# Reading a nanobody interface with a DNA-binding protein

Target, a DNA-binding protein or one domain of it: MAGGGRVPAEASAEHQDFGAAVLEVVDSIPAGHVVTYGDVAALLGSRAARAVGTVLARSGGRHPWWRVVRAGGHPPRGHERDARPHYDAENTPLAAAPTECGYRVDYAMARWNANS

Starting nanobody (VHH): QVQLVESGGGLVQAGGSLRLSCAASGFTTPPFIMNWFRRAPGKEREFVAAILPKGGTKFYTDSVQGRFTISRDHAKNTVSLQMNSLRPEDTAVYYCAAVSLEPPGFTTYWGQGTRVTVSA

Structure prediction before any mutation:
């Protein structure tokens, strides 16, 4: 019995996911630079900085997650030690911080932001 | 120097369609992200859609998901917004915006807008 028509694949629709958009922005951050979770959301016209964090947490470490920082340049919570080798390798500007890990990214020097 | 020029706005009945275009010029490198925003009368400008260069990733605000399609012609450096199943609530001035990467940062450029009116 001949089958009915097959619905064509909707390959282009796979790229409408917020998560995929977040990862593409994050992959574009230059080495040695950082943005905040809020910055990533804003580039995509969203106010949902928490959703950005969720996407990165679910990505299995396959993207430059250390280049997305908390306000003030603080590394992702709970990953301060894991992030440090990446910052060292990329010559990311760092500053001392009164935190358990003792450091933060020097956000003023490292930020990937709009320049005039 | 840098210019974004929107076109394609107009008056259309509810349920109808329009296609907006945005021509980008004056960039030394192609824009990284191209966006559509809109401003309805008496409201703040709100995000509508974005298209990223790699992989053609697209993202939409919830209220237009499934009705609007953003697309990009890299050769002509233009972005388009196909708007189907239009509703009176889609009435707004639509703005093109482009994010240009300039190491170590980025700059967002805005167009002047094109008016879309959807009549009941």
């Amino acid at each position: 019995m001949a089958g009915g028509g097959r619905v064509p694949a909707e390959a282009s629709a796979e790229h409408q996911d917020f998560g995929a958009a977040v990862l593409e922005v994050v992959d574009s951050i230059p080495a040695g630079h950082v943005v905040t979770y809020g910055d990533v959301a804003a580039l995509l016209g969203s106010r949902a900085a928490r959703a950005v964090g969720t996407v990165l947490a679910r990505s299995g470490g396959r993207h430059p997650w250390w280049r997305v920082v908390r306000a003030g340049g603080h590394p992702p919570r709970g990953h301060e030690r894991d992030a440090r080798p990446h910052y060292d390798a990329e010559n990311t500007p760092l500053a001392a911080a009164p935190t358990e890990c003792g450091y933060r990214v020097d956000y003023a020097m490292a930020r990937w932001n709009a320049n005039s | 120097q840098v210019q974004l020029v929107e076109s394609g706005g107009g008056l259309v009945q509810a349920g109808g369609s329009l296609r907006l275009s945005c021509a980008a010029s004056g960039f030394t490198t192609p824009p990284f992200i191209m966006n559509w925003f809109r401003r309805a009368p008496g409201k703040e400008r709100e995000f509508v859609a974005a298209i990223l260069p790699k992989g053609g990733t697209k993202f939409y605000t919830d209220s237009v998901q499934g009705r609007f399609t953003i697309s990009r012609d890299h050769a002509k450096n233009t972005v388009s917004l196909q708007m189907n199943s239009l509703r009176p609530e889609d009435t707004a001035v639509y703005y093109c915006a482009a994010v240009s990467l300039e190491p170590p940062g980025f700059t967002t450029y805005w167009g002047q807008g094109t008016r879309v009116t959807v009549s009941a």

The site spanned a helical surface and the target's C-terminal loop. On the helices, binder F32 in CDR1 lay against target V25 and S28, while CDR2 covered target F18, A20, A21 and E24. Binder framework residue F47 met target L44 and G45, and CDR3 reached from target L43 to the loop at W112 through N115. Numbering is sequential along each chain and follows no antibody scheme.

All structures and binding outcomes here were computed, with no measurements behind them. Each variant was built on and compared with the best design so far, called the parent.

## The loops around the helical surface

Predicted binding for the F32T, L101S variant was weaker than for the parent. Binder F32 had rested on target V25 and S28, and binder L101 on target W112. Both changes put a small hydroxyl-bearing residue in place of a larger hydrophobic one, which probably buried less surface. The variant could not be placed reliably on the target, and neither change could be blamed alone.

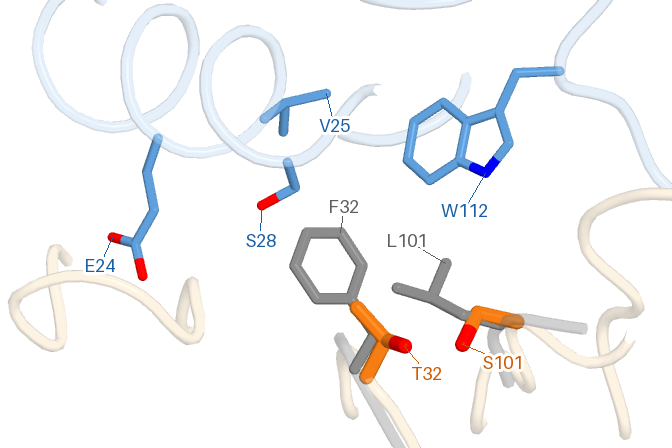
F32T and L101S laid onto the parent's pose, with old side chains gray, new ones orange, and target E24, V25, S28 and W112 blue. Dashes in these pictures mark polar contacts in a single prediction; a bond that most other predictions lack is treated as absent in the text.

The binder carrying G55S and G105N was predicted to underperform the parent. Binder G55 had only grazed target E24, as G105 had target W112, N113 and N115. Those light contacts explained little, and the variant's pose was uncertain. Glycine allows unusual backbone angles, so a disturbed loop was one possibility.

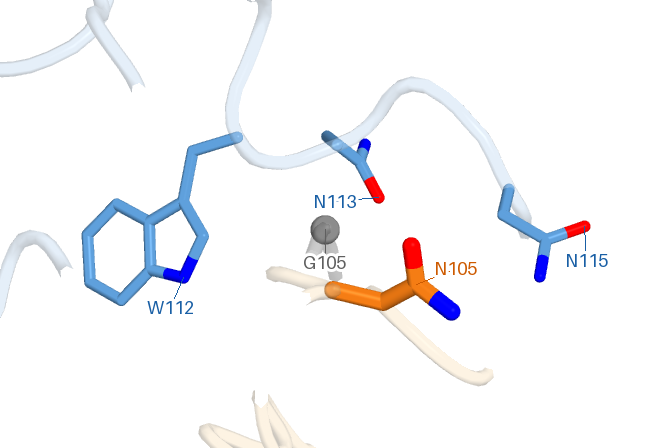
G105N beside target W112, N113 and N115.

The computed consequence of L52K with P104T was weakened binding. Binder L52 had leaned on target A21 and E24, whereas P104 had just brushed target H33 and the C-terminal loop. Lysine near a glutamate might look attractive, but burying a charge costs it contact with water. With two changes and no dependable pose, that remained a guess.

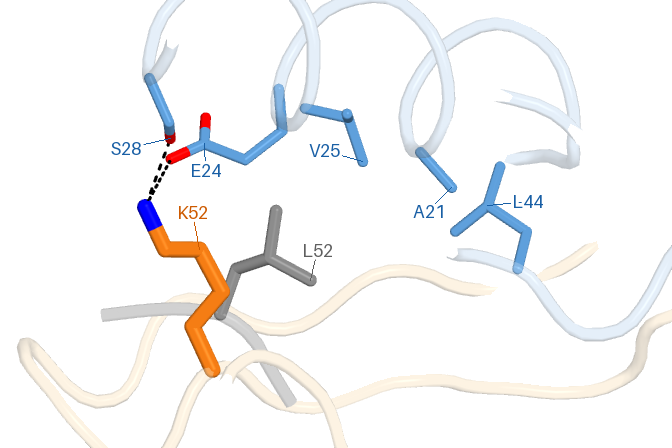
L52K among target A21, E24, V25, S28 and L44.

After F59D, expected binding fell. Binder F59 had packed against target F18, and no trustworthy pose emerged with aspartate. This single change suggested that a short, charged side chain was a poor substitute for a ring on that nonpolar patch.

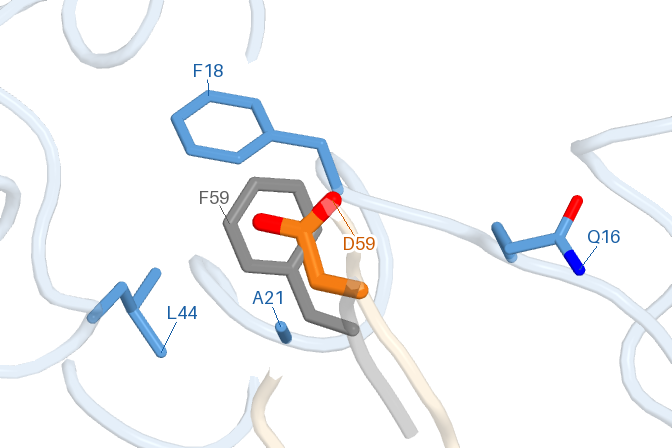
F59D with target Q16, F18, A21 and L44.

Modelled binding for L52Y with F106V came out below the parent's. Binder F106 had contacted target L43, W112, N113 and A114, with backbone hydrogen bonds to target N113 through N115. Valine may have been too short to span that surface, or tyrosine too bulky for the place binder L52 had held by target A21 and E24. The new contacts could not be established.

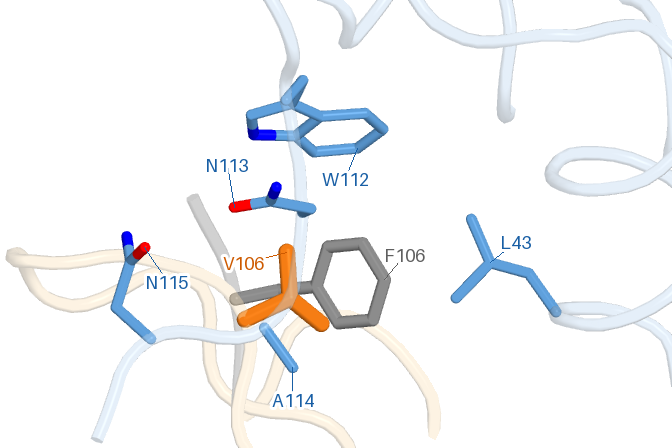
F106V laid onto the parent's pose, with target L43, W112, N113, A114 and N115.

## CDR3 and the target's C-terminal loop

The binder carrying P53Y and P104S was predicted to outperform the parent by a wide margin, and became the new parent. Binder position 53 only skimmed target E24 before and after, while S104 replaced proline's glancing contacts with a backbone hydrogen bond to target R111.

The pose also shifted. Binder F32 reached target W112, and binder G55 and T57 gained backbone hydrogen bonds to target E24. In exchange, binder F47 left target L44, V99 left target L43, and F106 lost its backbone bond to target N113. Proline restricts the backbone and lacks an amide hydrogen, so replacing it may have let the loops settle differently, though the two changes could not be credited separately.

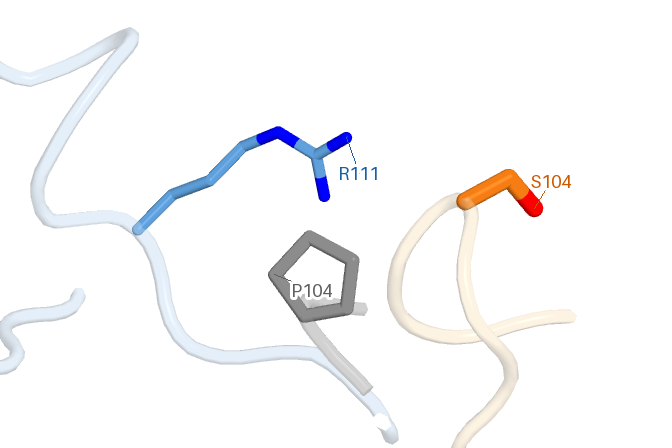
P104S beside target R111, with the old binder laid onto the new pose.

The predicted consequence of E102A was much weaker binding. A backbone-to-backbone hydrogen bond from binder E102 to target A114 gave way to a backbone bond to target W112, and neighbouring binder P103 lost its packing against target A114. The glutamate may therefore have helped indirectly, by shaping the loop.

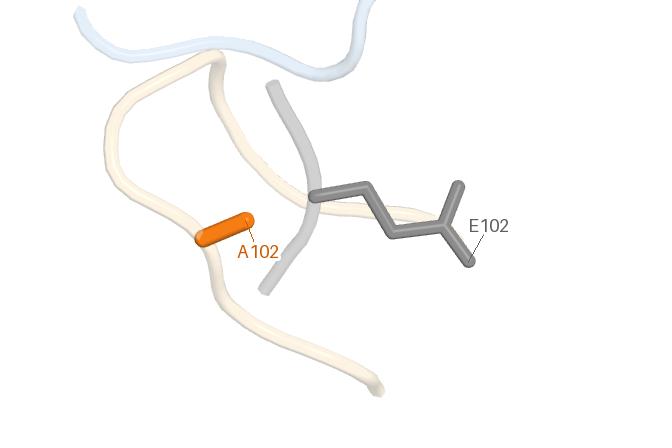
E102A, with the old binder laid onto the new pose and no target residue near enough to draw.

After L101P with T107A, computed binding dropped sharply. Binder L101 had covered target W112, N113 and A114, but proline scarcely reached the last two. Binder position 107 had no persistent target contact either way. Lost leucine packing and a constrained backbone were plausible causes, although an indirect effect of T107A could not be excluded.

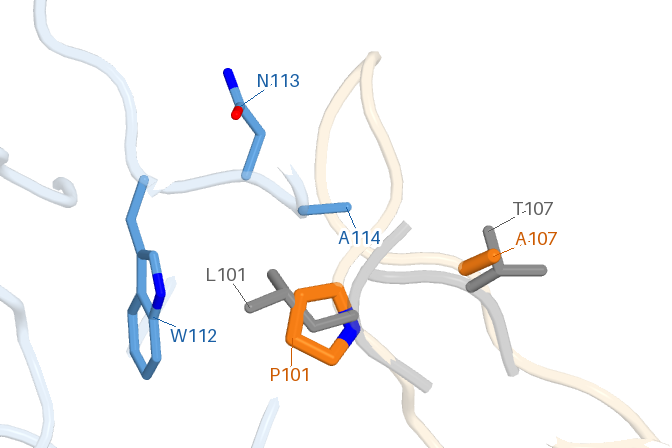
L101P and T107A with target W112, N113 and A114.

Predicted binding for L101P with E102S was lower than for the parent. Binder P101 kept packing only against target N113, and S102 made faint contacts in place of the backbone bond to target A114. Binder P103 also left target A114, while V99 regained target L43. Again, the decline came with a looser hold on the target's terminal loop.

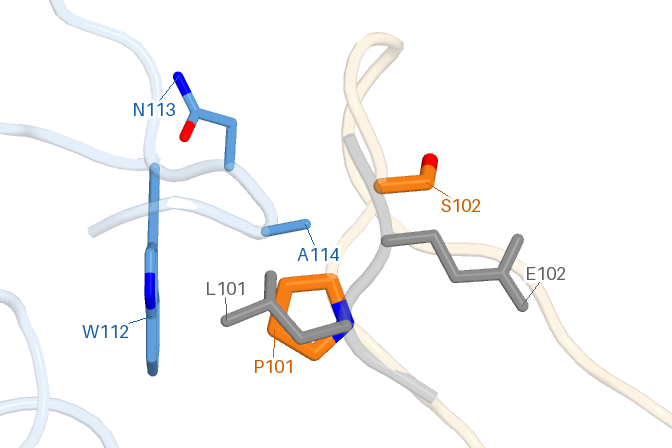
L101P and E102S with target W112, N113 and A114.

## CDR2, CDR3 and the target's acidic residues

The binder carrying G55R was expected to outperform the parent, and the change was carried forward. Arginine kept the backbone hydrogen bond to target E24, packed against target E24 and D27, and formed a salt bridge with D27. Binder L52 also gained target L44, although T57 lost its backbone bond to target E24. A long, positive side chain appeared to suit this acidic stretch.

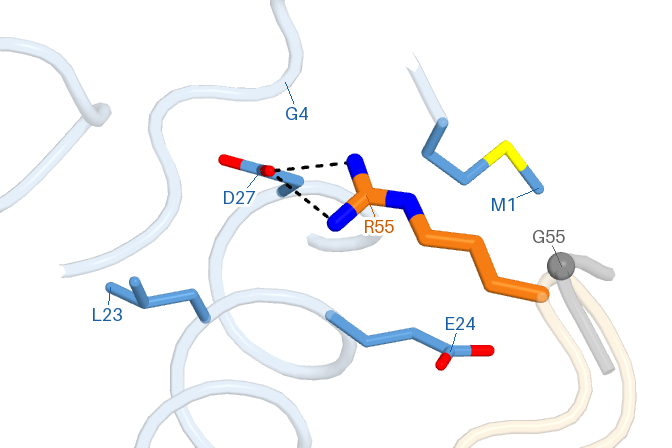
G55R with target M1, G4, L23, E24 and D27.

The modelled consequence of T57N with F106R was greatly weakened binding. Binder T57 had sat on target A20 and A21 and hydrogen-bonded to E24, but asparagine traded all that for packing and a hydrogen bond with target D17. Binder R106 kept phenylalanine's contacts with target L43 and W112, adding packing on target D39 and A114, a salt bridge to D39, and hydrogen bonds to the terminal loop's backbone.

As the pose shifted, binder F32 moved from target S28 and W112 to E24 and L44, and target L43 lost binder I33 but gained V99. The extra polar contacts may not have repaid the loss of threonine's fit or the cost of partly burying arginine. A new salt bridge was no guarantee of a better design.

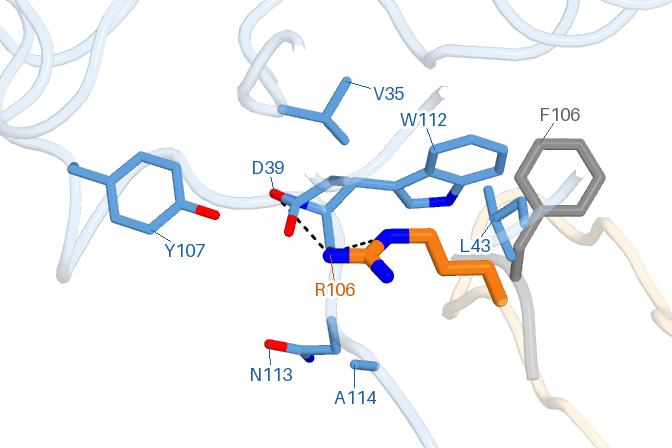
F106R with target V35, D39, L43, Y107, W112, N113 and A114, the old binder laid onto the new pose.

After G56N with K58R, predicted binding was essentially unchanged, and the parent was retained. Binder positions 56 and 58 stayed in marginal contact with target E24 and D17 respectively, so little seemed to be gained or lost.

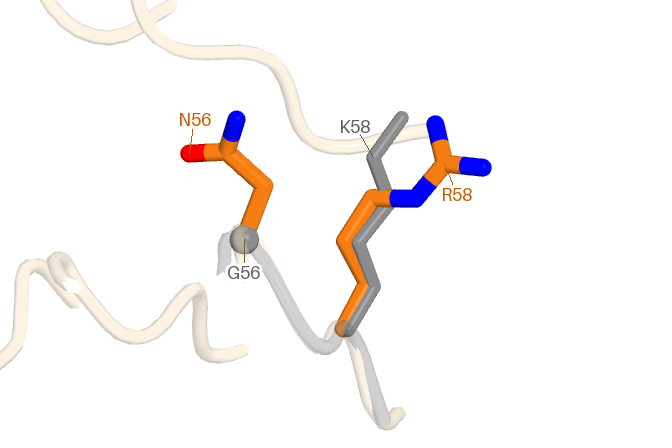
G56N and K58R, with no target residue near enough to draw.

Computed binding for L52K with G105F was far below the parent's, and no reliable pose was found. Binder L52 had nestled against target A21, E24 and L44, while G105 had lightly touched target R111 through N113. A charge in the leucine's nonpolar seat, a bulky ring in place of glycine, or both could have been responsible.

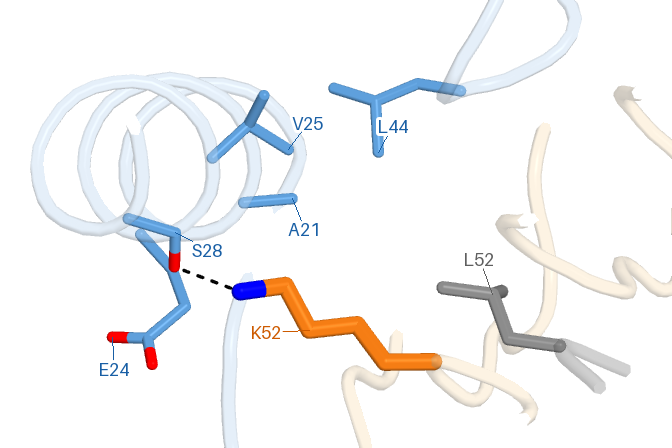
L52K with target A21, E24, V25, S28 and L44.

## Backbone contacts and packing along CDR2 and CDR3

The binder carrying S104A roughly matched the parent in predicted binding, and serine was kept. Alanine made the same backbone hydrogen bond to target R111, suggesting that the serine hydroxyl was dispensable in this parent.

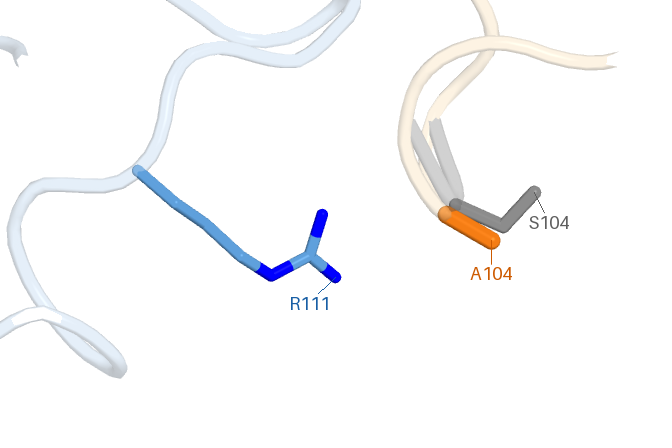
S104A beside target R111.

The expected consequence of K54H was binding preserved at about the same level, so the parent stood. Both residues hydrogen-bonded to target E24 through the backbone, which probably explained why the side chain mattered little.

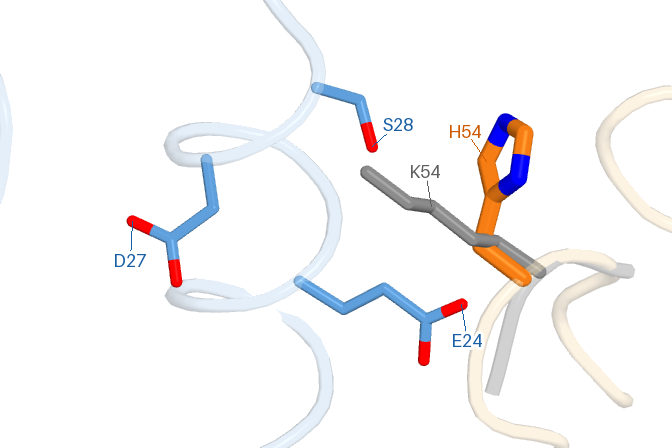
K54H with target E24, D27 and S28.

After L101H, modelled binding was reduced. Histidine held on to target W112 but lost leucine's packing against target N113 and A114. Target A114 also lost its backbone bond with binder E102 and its contact with binder P103. A flat, more polar ring apparently supported this stretch of CDR3 less well than leucine.

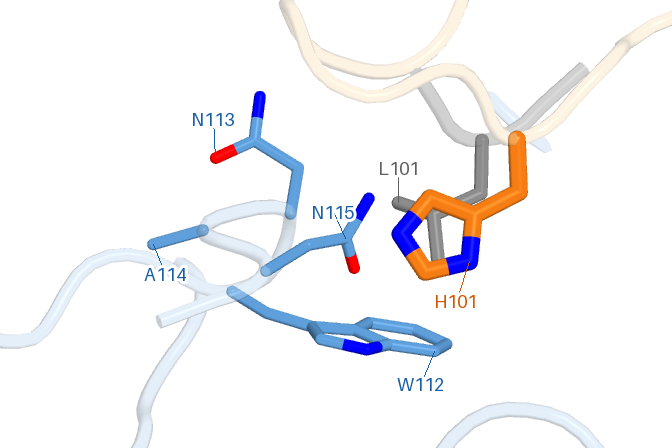
L101H with target W112, N113, A114 and N115.

Predicted binding for K58Y with F106W was higher than for the parent, and both changes were kept. Binder K58 had hardly reached target D17, whereas tyrosine lay along target E14, H15 and Q16, with backbone-to-backbone hydrogen bonds to H15 and D17. Binder W106 retained target L43 and W112, added D39, N113 and A114, and paired its backbone with target N113 and N115.

The pose shifted, moving binder F32 from target S28 and W112 to E24 and L43, and binder I33 from target L43 to L44. The broad rings may have helped seat both CDRs against target loops, but neither change was tested alone.

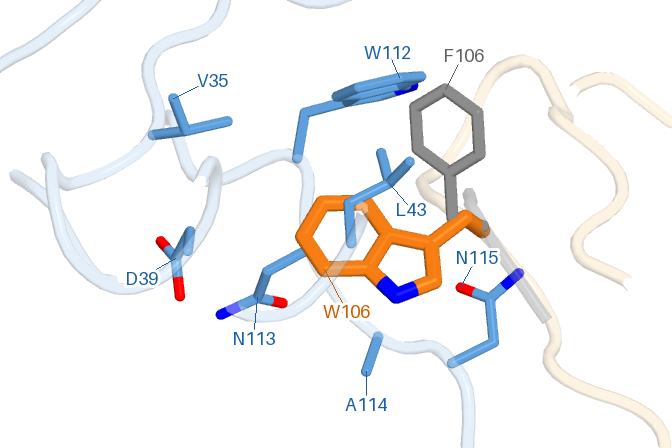
F106W with target V35, D39, L43, W112, N113, A114 and N115, the old binder laid onto the new pose.

## The whole interface

The best design combined P53Y, G55R, K58Y, P104S and F106W. It had a confidently modelled interface and was predicted to bind far better than the start.

Its sequence: QVQLVESGGGLVQAGGSLRLSCAASGFTTPPFIMNWFRRAPGKEREFVAAILYKRGTYFYTDSVQGRFTISRDHAKNTVSLQMNSLRPEDTAVYYCAAVSLEPSGWTTYWGQGTRVTVSA

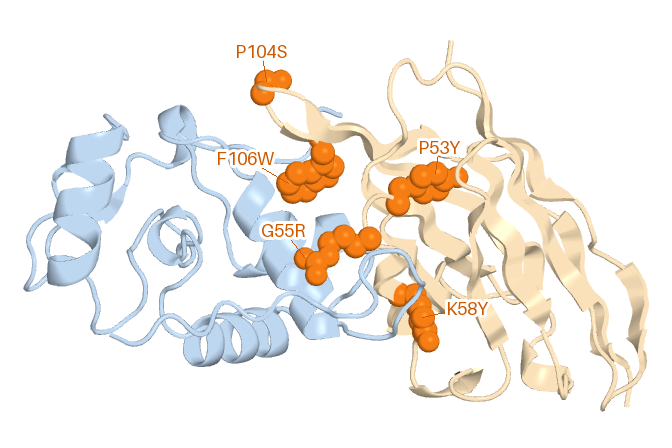
The final complex, with the target pale blue, the binder pale orange, and side chains that differ from the start as orange spheres.

The predictions favored a binder that covered the target's helices with nonpolar side chains and met the flanking loops backbone to backbone. On the helices, that meant aromatics at binder 32 and 59, leucine at 52, and threonine at 57 to combine packing with a hydrogen bond to target E24. Arginine at binder 55 suited the acidic edge, although only its packing against target E24 persisted in the final model.

At the flanks, the favored pairing was binder Y58 along target E14 through D17 and binder W106 between target L43 and the terminal loop, supported by binder L101 and E102. There was room for histidine at binder 54 and alanine at 104, where the contacts tested ran through the backbone.

The clearest things to avoid were aspartate at binder 59, histidine at 101 and alanine at 102. Paired changes also argued, less directly, against lysine or tyrosine at 52, proline at 101, replacing G105, valine or arginine at 106, and keeping both prolines at 53 and 104.